# Antibody Fv variants against the sulfurtransferase TusA

Target, TusA from Alphaproteobacteria: MADLEVDALGLLCPLPVLRLRKRMAPLPSGATVVLLADDPAAQIDVPHFCAEGGHEFLGVEGHAYSLRKG

Starting Fv: VH: QVQLVQSGAEVKKPGSSVKVSCKASGYNFSMDIISWVRQAPGQGLEYLGIISLNFGGANYNEKFKGRVTITADKSTSTAYMELSSLRSEDTAVYYCAREYQSEDNPGISKMVWGQGTMVTVSS VL: DVVMTQSPLSLPVTLGQPASISCRSSQSLVFRPGGHFLYWFQQRPGQSPRRLIYKASNRDSGVPDRFSGSGSGTDFTLKISRVEAEDVGVYYCMQTWQLPLTFGQGTKLEIK

A model of the two together, with the target as the first chain:
Amino acid sequence: MADLEVDALGLLCPLPVLRLRKRMAPLPSGATVVLLADDPAAQIDVPHFCAEGGHEFLGVEGHAYSLRKG
Amino acid sequence: QVQLVQSGAEVKKPGSSVKVSCKASGYNFSMDIISWVRQAPGQGLEYLGIISLNFGGANYNEKFKGRVTITADKSTSTAYMELSSLRSEDTAVYYCAREYQSEDNPGISKMVWGQGTMVTVSS
Amino acid sequence: DVVMTQSPLSLPVTLGQPASISCRSSQSLVFRPGGHFLYWFQQRPGQSPRRLIYKASNRDSGVPDRFSGSGSGTDFTLKISRVEAEDVGVYYCMQTWQLPLTFGQGTKLEIK
């Protein structure tokens, strides 16, 4: 039950994370976000995006990457 | 046209290291992913690792127990794969490969491979 | 790791006849309709690999339409409708579901 789901299936690096950043920008701190991505690089890119942006990476289930906006 | 050109063949002794380069042209390297794969003589393809230049992360196949390091130099558009503590079973052709989206049709994927670099490990 | 199993490993084919290569994964490679995490590659003798199919059924640019991919879940198939001499080589499936990326053992296609 995420506050936002970002569909990036079919996109390749860097587009999934760029879309994620844009879509979550208006959300308040503490909001939960899920990124759907089939790009193999997402497994690397999402945790690094969270670390650089001060967000909490909550994990991945299938290809749904969960995070909490910091 | 996107191209990946790899460094030349190498002959190495057991216990040493090798560093293979993969020079990219025809696109924005800093927004890129480079994968590394090897193929021992007469054998199948084996994943070594991947580097994501846009966000600076890398992933390595745990089979190599930290012997693989993948880096890049954005100023020269060159990725590198270094394999340390070489053994005879590391004799293989090493490939870099890049998957990218078509600029004209972002939903269409394209893939290019380097020509391969033969690394021979022998006493 | 996701284990990829190809069959057959050796495939002699008469020119002009169809060929079919099977690839099975140790877990589902499907996420949502249309999300298929499987590639097919061709490696001609002495050459670098070339991707033929991405996302199970999408043909790469420049790949002849006699090549087609299908399947879902754990079972995937590459078909060549009419084998030509230039199709000689080794064919690999590869899963893109998770890292490390893993390949099938390869299927050597030969003209008999």

The site spanned the target's L9–C13 loop, the helix beginning at P14, a second helix carrying P40–H48, and strand and loop residues around D38 and H63. Binder residues carry H: (heavy) or L: (light), target residues have no prefix, and numbering is sequential along each chain. Every structure and binding effect described here was computed, not measured.

## 1. L:F37Y

With L:F37Y, the binder was predicted to grip the target about as well as before. The CDR-L1 ring still lay against D38 and H63, and tyrosine added a hydrogen bond to D38, while L:L99 and L:L101 reached P40. These additions brought no clear benefit, so the starting Fv remained the working design.

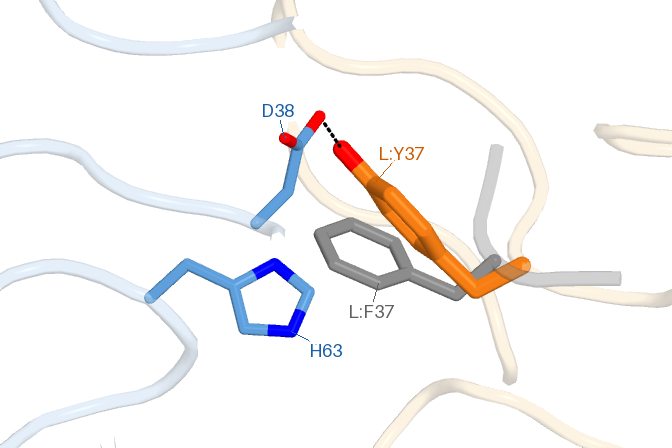
L:F37Y beside D38 and H63, with the old side chain gray, the new one orange and target residues blue. The close-ups each come from a single predicted structure, whose polar contacts are dashed; the text follows the consensus of the predictions, so the two can differ.

## 2. H:S52R

H:S52R was expected to lower affinity sharply and was dropped. The small CDR-H2 serine had hydrogen-bonded to D45. Arginine offered a complementary charge but may have been too large; no reliable model of the complex emerged to check this.

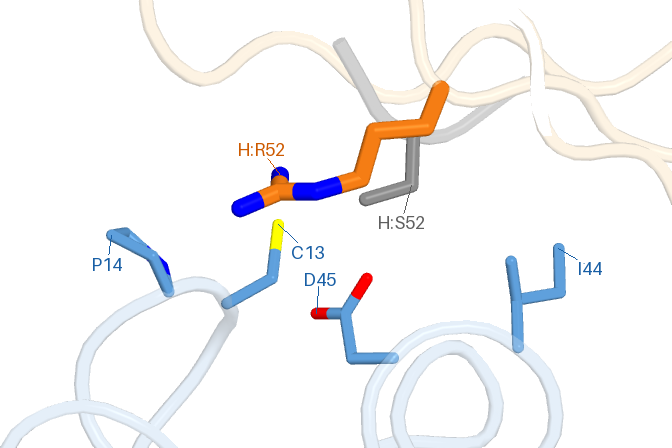
H:S52R with C13, P14, I44 and D45.

## 3. H:Q101L

Logged H:Q101L. Predicted affinity: worsened. The CDR-H3 glutamine had rested on L12 and hydrogen-bonded to its backbone. Leucine's side chain cannot make that bond, a plausible cause, although the variant's placement was uncertain. Glutamine stayed.

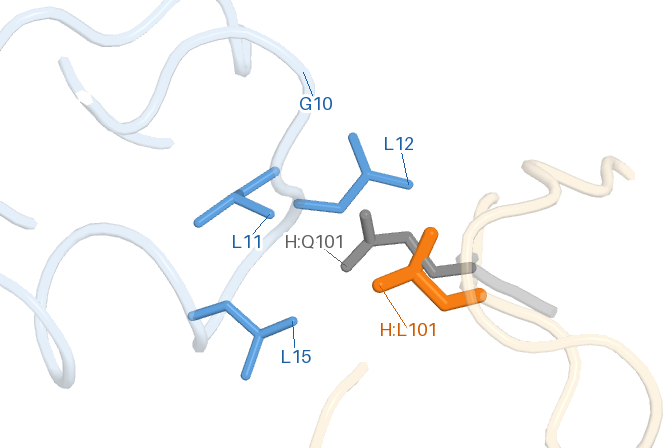
H:Q101L with G10, L11, L12 and L15.

## 4. H:P106Y + L:K55Q

The computed binding call for H:P106Y + L:K55Q was no change. In CDR-H3, proline had grazed G10, and tyrosine found no lasting contact. In CDR-L2, a salt bridge to D38 became a hydrogen bond, suggesting that a neutral polar partner could serve. Neither edit was kept.

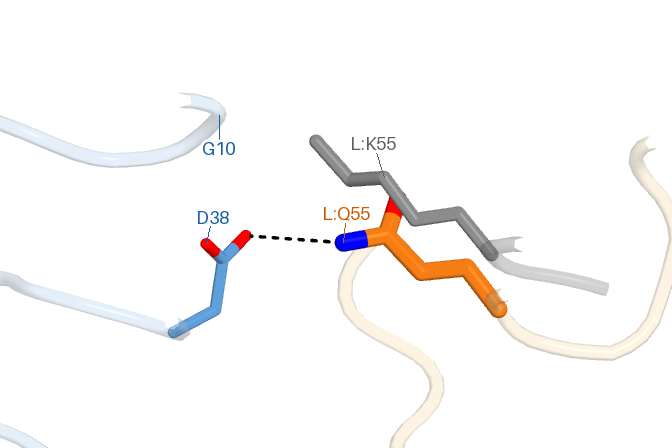
L:K55Q with G10 and D38.

## 5. H:D32G

With H:D32G, the modelled binder gripped the target better. The CDR-H1 aspartate had made no stable contact, whereas glycine formed a backbone-to-backbone hydrogen bond with C13, and neighbouring H:I33 reached P40. Glycine's small size and flexibility probably let the main chain approach. This became the working design.

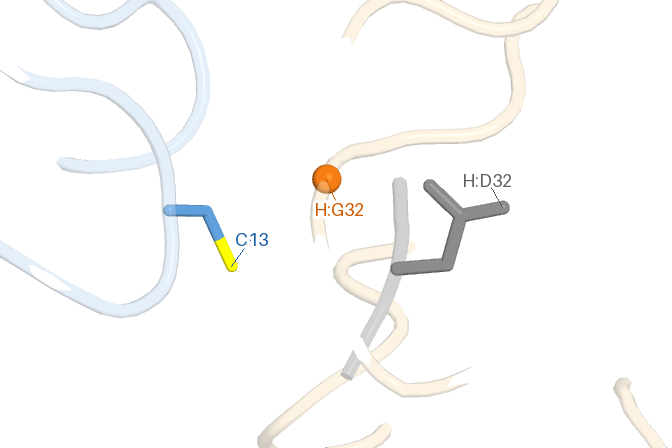
H:D32G with C13.

## 6. H:S52K

H:S52K was expected to lower affinity and was set aside. Lysine replaced serine's hydrogen bond to D45 with a salt bridge and pressed against C13, I44 and D45, but H:I33 lost A41 and H:F55 lost V17. As with arginine, bulk seemed to outweigh favorable charge.

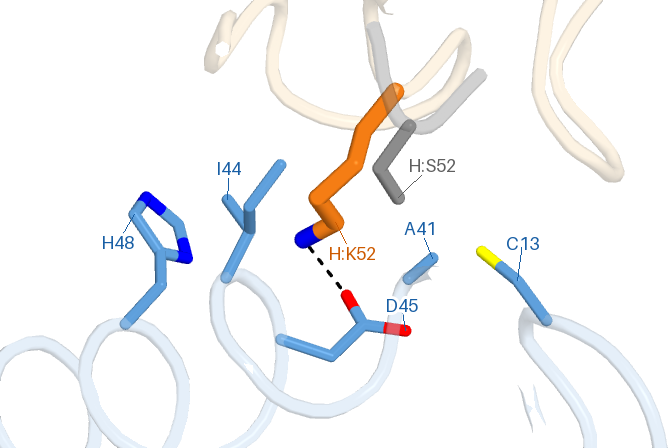
H:S52K with C13, A41, I44 and D45.

## 7. H:Q101N

Logged H:Q101N. Predicted affinity: improved. Like glutamine in the working design, asparagine bonded to the G10 and L12 backbones and lay against L11 and L12. Elsewhere, H:M31 gained L15, H:F55 traded H48 for C13, and H:I33 lost A41. The shorter amide may have seated the loops better, though the contacts gave no clear explanation. The edit was carried forward.

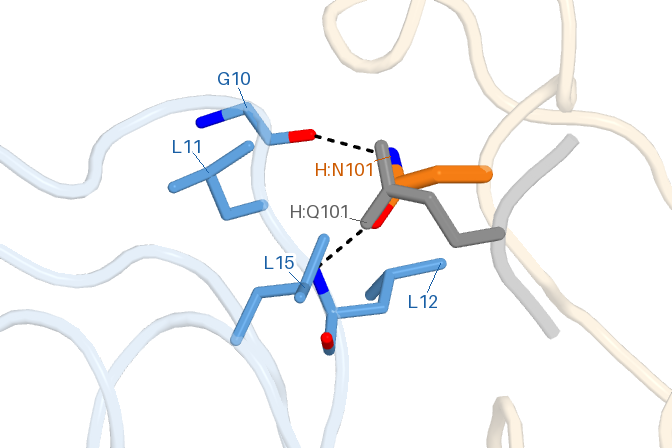
H:Q101N with G10, L11, L12 and L15.

## 8. L:L99M

The computed binding call for L:L99M was no change. The CDR-L3 leucine had touched Q43 and I44, while methionine met P40 on the same helix, apparently an even trade. Leucine stayed.

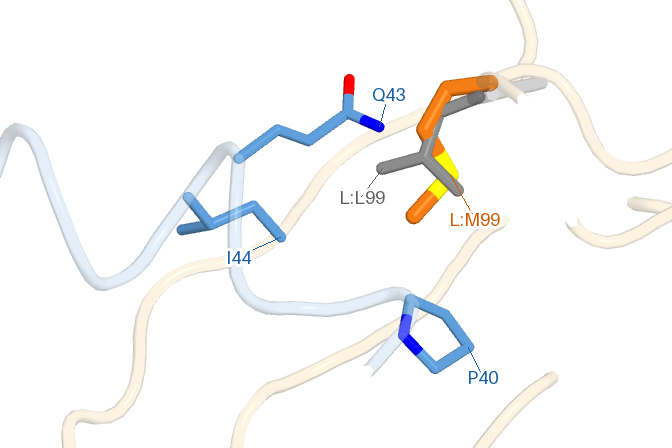
L:L99M with P40, Q43 and I44.

## 9. H:N54F + H:G57V

With H:N54F + H:G57V, the binder was predicted to hold the target more tightly. Phenylalanine kept asparagine's contact with P14 and extended to L18. Valine settled against I44 and H48, where glycine had only skimmed I44. H:F55 regained H48, while L:L99 lost I44. Broader nonpolar coverage of both helices by CDR-H2 probably helped, though neither edit was tested alone. Both entered the working design.

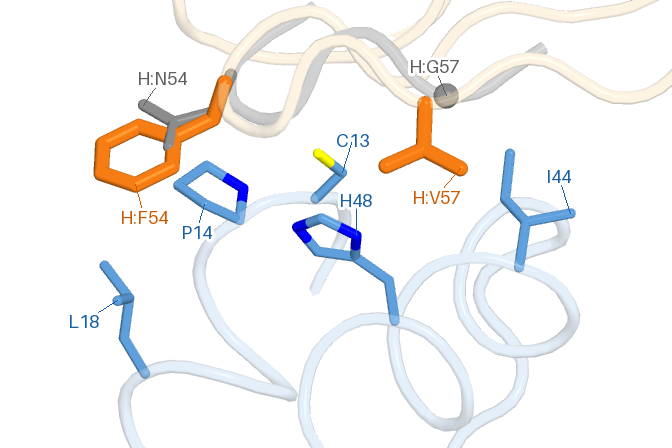
H:N54F + H:G57V with P14, L18, I44 and H48.

## 10. H:F55N

H:F55N was expected to reduce affinity. The ring had spanned C13, P14, V17, D45 and H48; asparagine only touched H48 and hydrogen-bonded to D45. That bond apparently could not replace broad packing between the helices, and phenylalanine was retained.

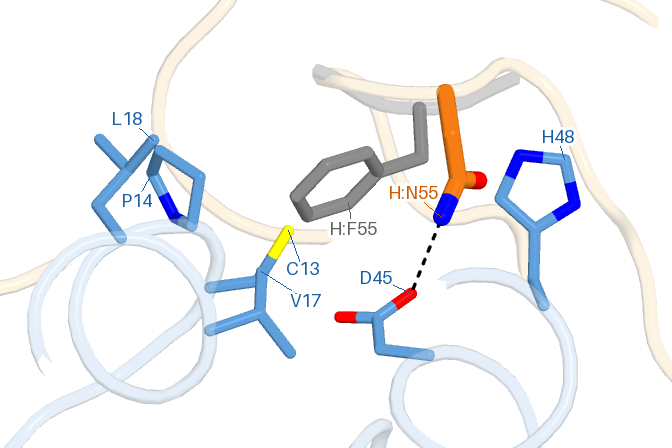
H:F55N with C13, P14, V17, D45 and H48.

## 11. L:F31N

Logged L:F31N. Predicted affinity: maintained. The CDR-L1 ring had covered L36, G62, H63 and A64. Asparagine touched only G62 but bonded to its backbone, and L:T96 picked up P40, perhaps compensating. The edit was not adopted.

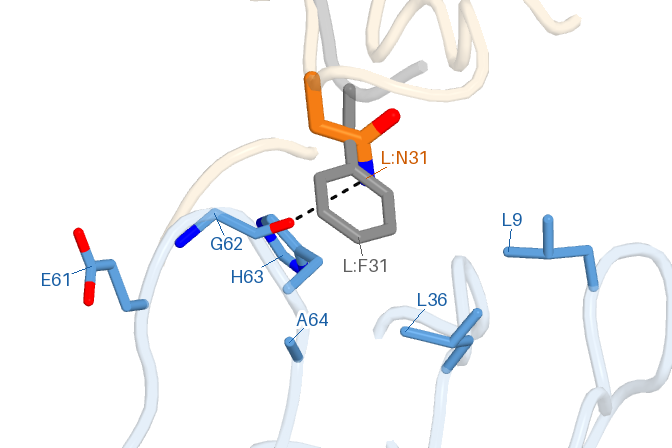
L:F31N with L36, G62, H63 and A64.

## 12. H:M31Y + H:S52N

The computed binding call for H:M31Y + H:S52N was a loss. Tyrosine kept methionine's contact with P14 but not L15. Asparagine preserved the hydrogen bond to D45 and pressed on C13 and D45, while H:F55 lost C13 and P14. Crowding was plausible, but the edits' effects could not be separated. Both were dropped.

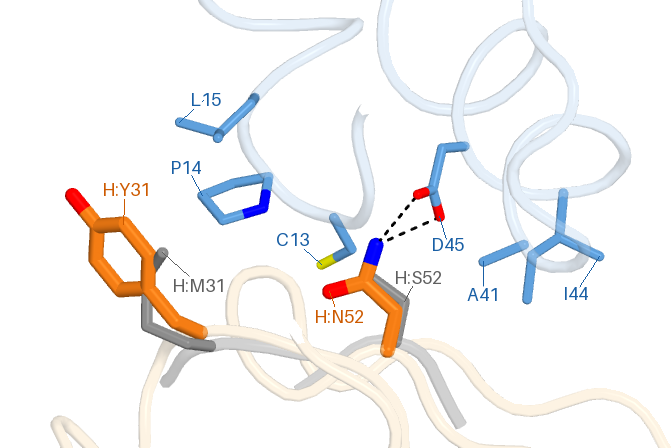
H:M31Y + H:S52N with C13, P14, L15 and D45.

## 13. H:S52Y + L:R32D

With H:S52Y + L:R32D, the predicted grip was far worse, and the pair was discarded. The complex could not be modelled reliably. A large ring replaced the serine that bonded to D45, and an acid replaced the arginine that paired with E5 and touched L36. Crowding, charge repulsion or both could have contributed.

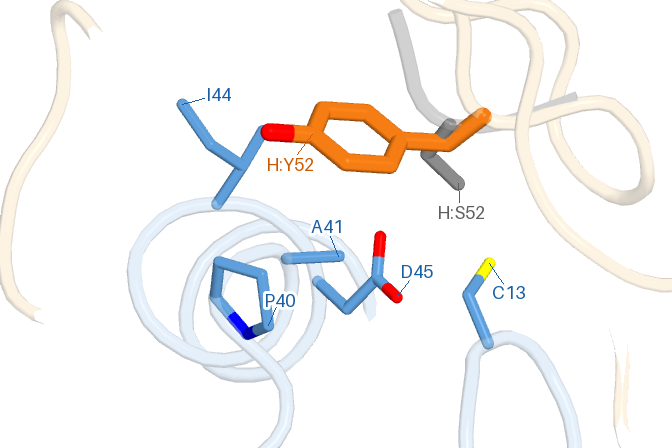
H:S52Y with C13, A41, I44 and D45.

## 14. L:F37Y

L:F37Y, now on the updated working design, was expected to leave affinity intact. Tyrosine again kept the D38 and H63 contacts and bonded to D38. Possibly offsetting this, L:F31 lost L36 and A64, and L:W97 lost its backbone hydrogen bond to Q43. Phenylalanine stayed.

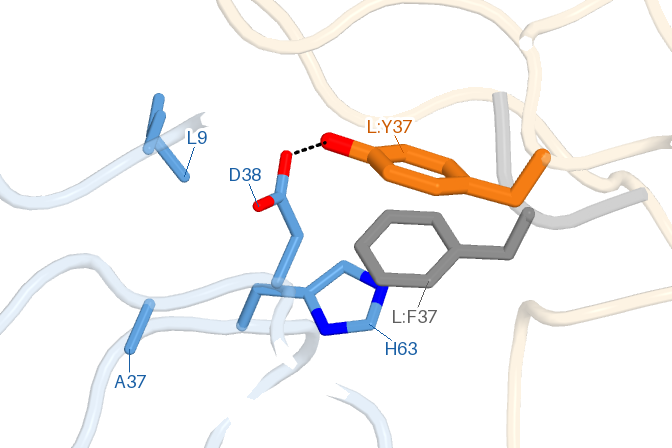
L:F37Y with L9, A37, D38 and H63.

## 15. H:F54I + L:F31N

Logged H:F54I + L:F31N. Predicted affinity: worsened. Isoleucine held P14 but lost L18, and asparagine again exchanged broad packing for a bond to the G62 backbone. H:F55 lost C13 and P14, and L:W97 its bond to Q43. Because L:F31N alone had been neutral, the loss pointed to isoleucine's shorter reach or to the combination. Neither was kept.

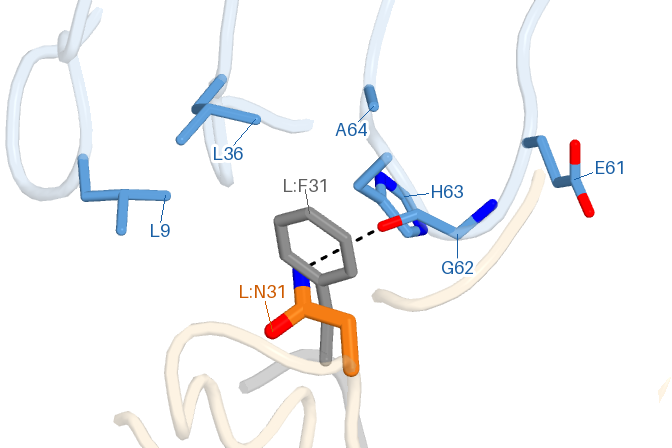
L:F31N with L36, E61, G62, H63 and A64.

## 16. H:G107P

The computed binding call for H:G107P was no change. Glycine had brushed G10 and proline brushed L11, so this CDR-H3 position appeared peripheral. The working design stood.

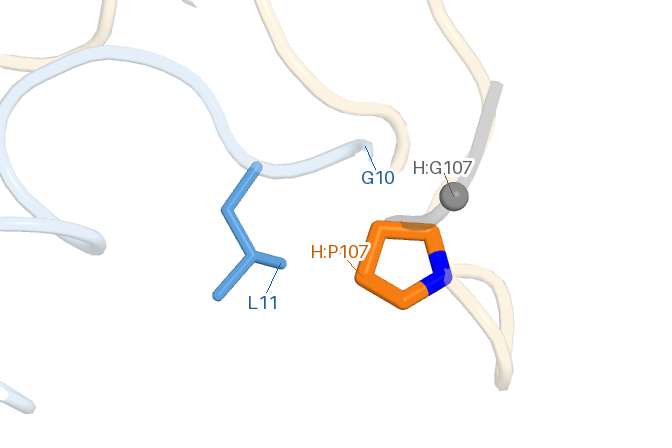
H:G107P with G10 and L11.

## 17. H:P106Y + L:F31Y

With H:P106Y + L:F31Y, the modelled grip was about the same. H:Y106 reached L15, where proline had only grazed G10 and L11. L:Y31 traded L36 for E61 while keeping G62–A64, and L:T96 gained P40. However, L:W97 lost its backbone bonds to Q43 and H63 and its packing against H63. Gains and losses may have cancelled, and neither edit was adopted.

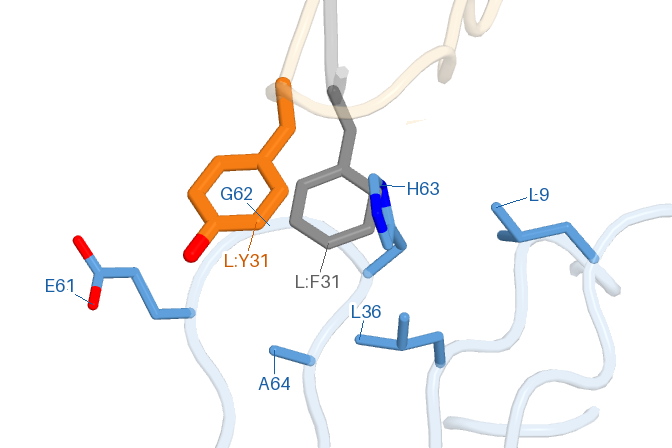
L:F31Y with L36, E61, G62, H63 and A64.

## 18. H:F54Y + H:Y100T

H:F54Y + H:Y100T was expected to leave affinity unchanged. Tyrosine covered P14 and L18 as phenylalanine had, suggesting that either ring suited this patch. H:100 in CDR-H3 made only glancing contact with L12 before and after. The pair was not carried forward.

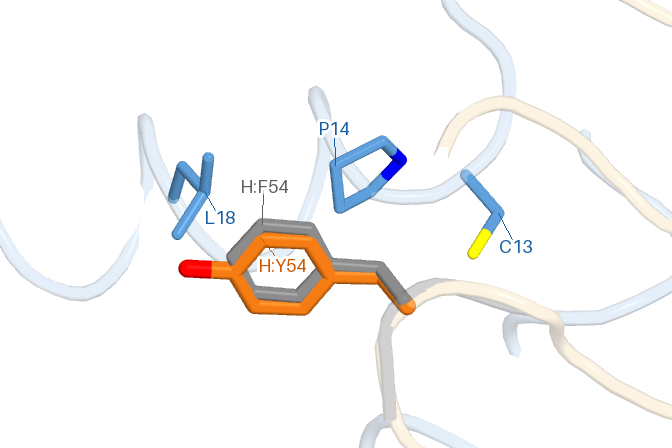
H:F54Y with C13, P14 and L18.

## Final design

The best design carried H:D32G + H:N54F + H:G57V + H:Q101N. It was predicted to bind far better than the start, with a confidently modelled interface.

Final Fv: VH: QVQLVQSGAEVKKPGSSVKVSCKASGYNFSMGIISWVRQAPGQGLEYLGIISLFFGVANYNEKFKGRVTITADKSTSTAYMELSSLRSEDTAVYYCAREYNSEDNPGISKMVWGQGTMVTVSS VL: DVVMTQSPLSLPVTLGQPASISCRSSQSLVFRPGGHFLYWFQQRPGQSPRRLIYKASNRDSGVPDRFSGSGSGTDFTLKISRVEAEDVGVYYCMQTWQLPLTFGQGTKLEIK

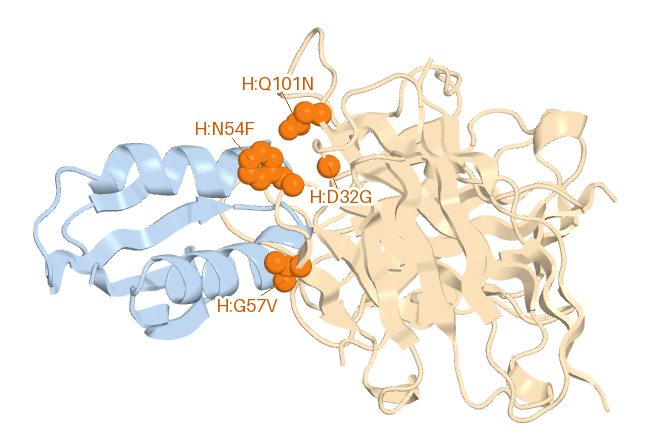
The final complex, with TusA pale blue, the Fv pale orange and side chains that differ from the start as orange spheres.

## What TusA wants from a binder

Along the target's G10–C13 loop, the predictions favored hydrogen bonds to the backbone, made by glycine at H:32 and an amide at H:101, preferably asparagine. Across the helices, they favored nonpolar coverage: phenylalanine at H:55, and an aromatic ring at H:54 together with valine at H:57. At H:52, facing D45, the small serine fared best.

The light chain appeared more tolerant. L:31 accepted a ring or asparagine, L:37 phenylalanine or tyrosine, and L:99 leucine or methionine. The best model retained salt bridges from L:R32 to E5 and L:K55 to D38, along with L:W97's backbone bonds, though none was shown to be essential.

The predictions argued against larger residues at H:52, even positively charged ones, against leucine at H:101, and against giving up the ring at H:55 or, less certainly, H:54. An added hydrogen bond or salt bridge did not by itself ensure better predicted binding, particularly when nearby packing was lost.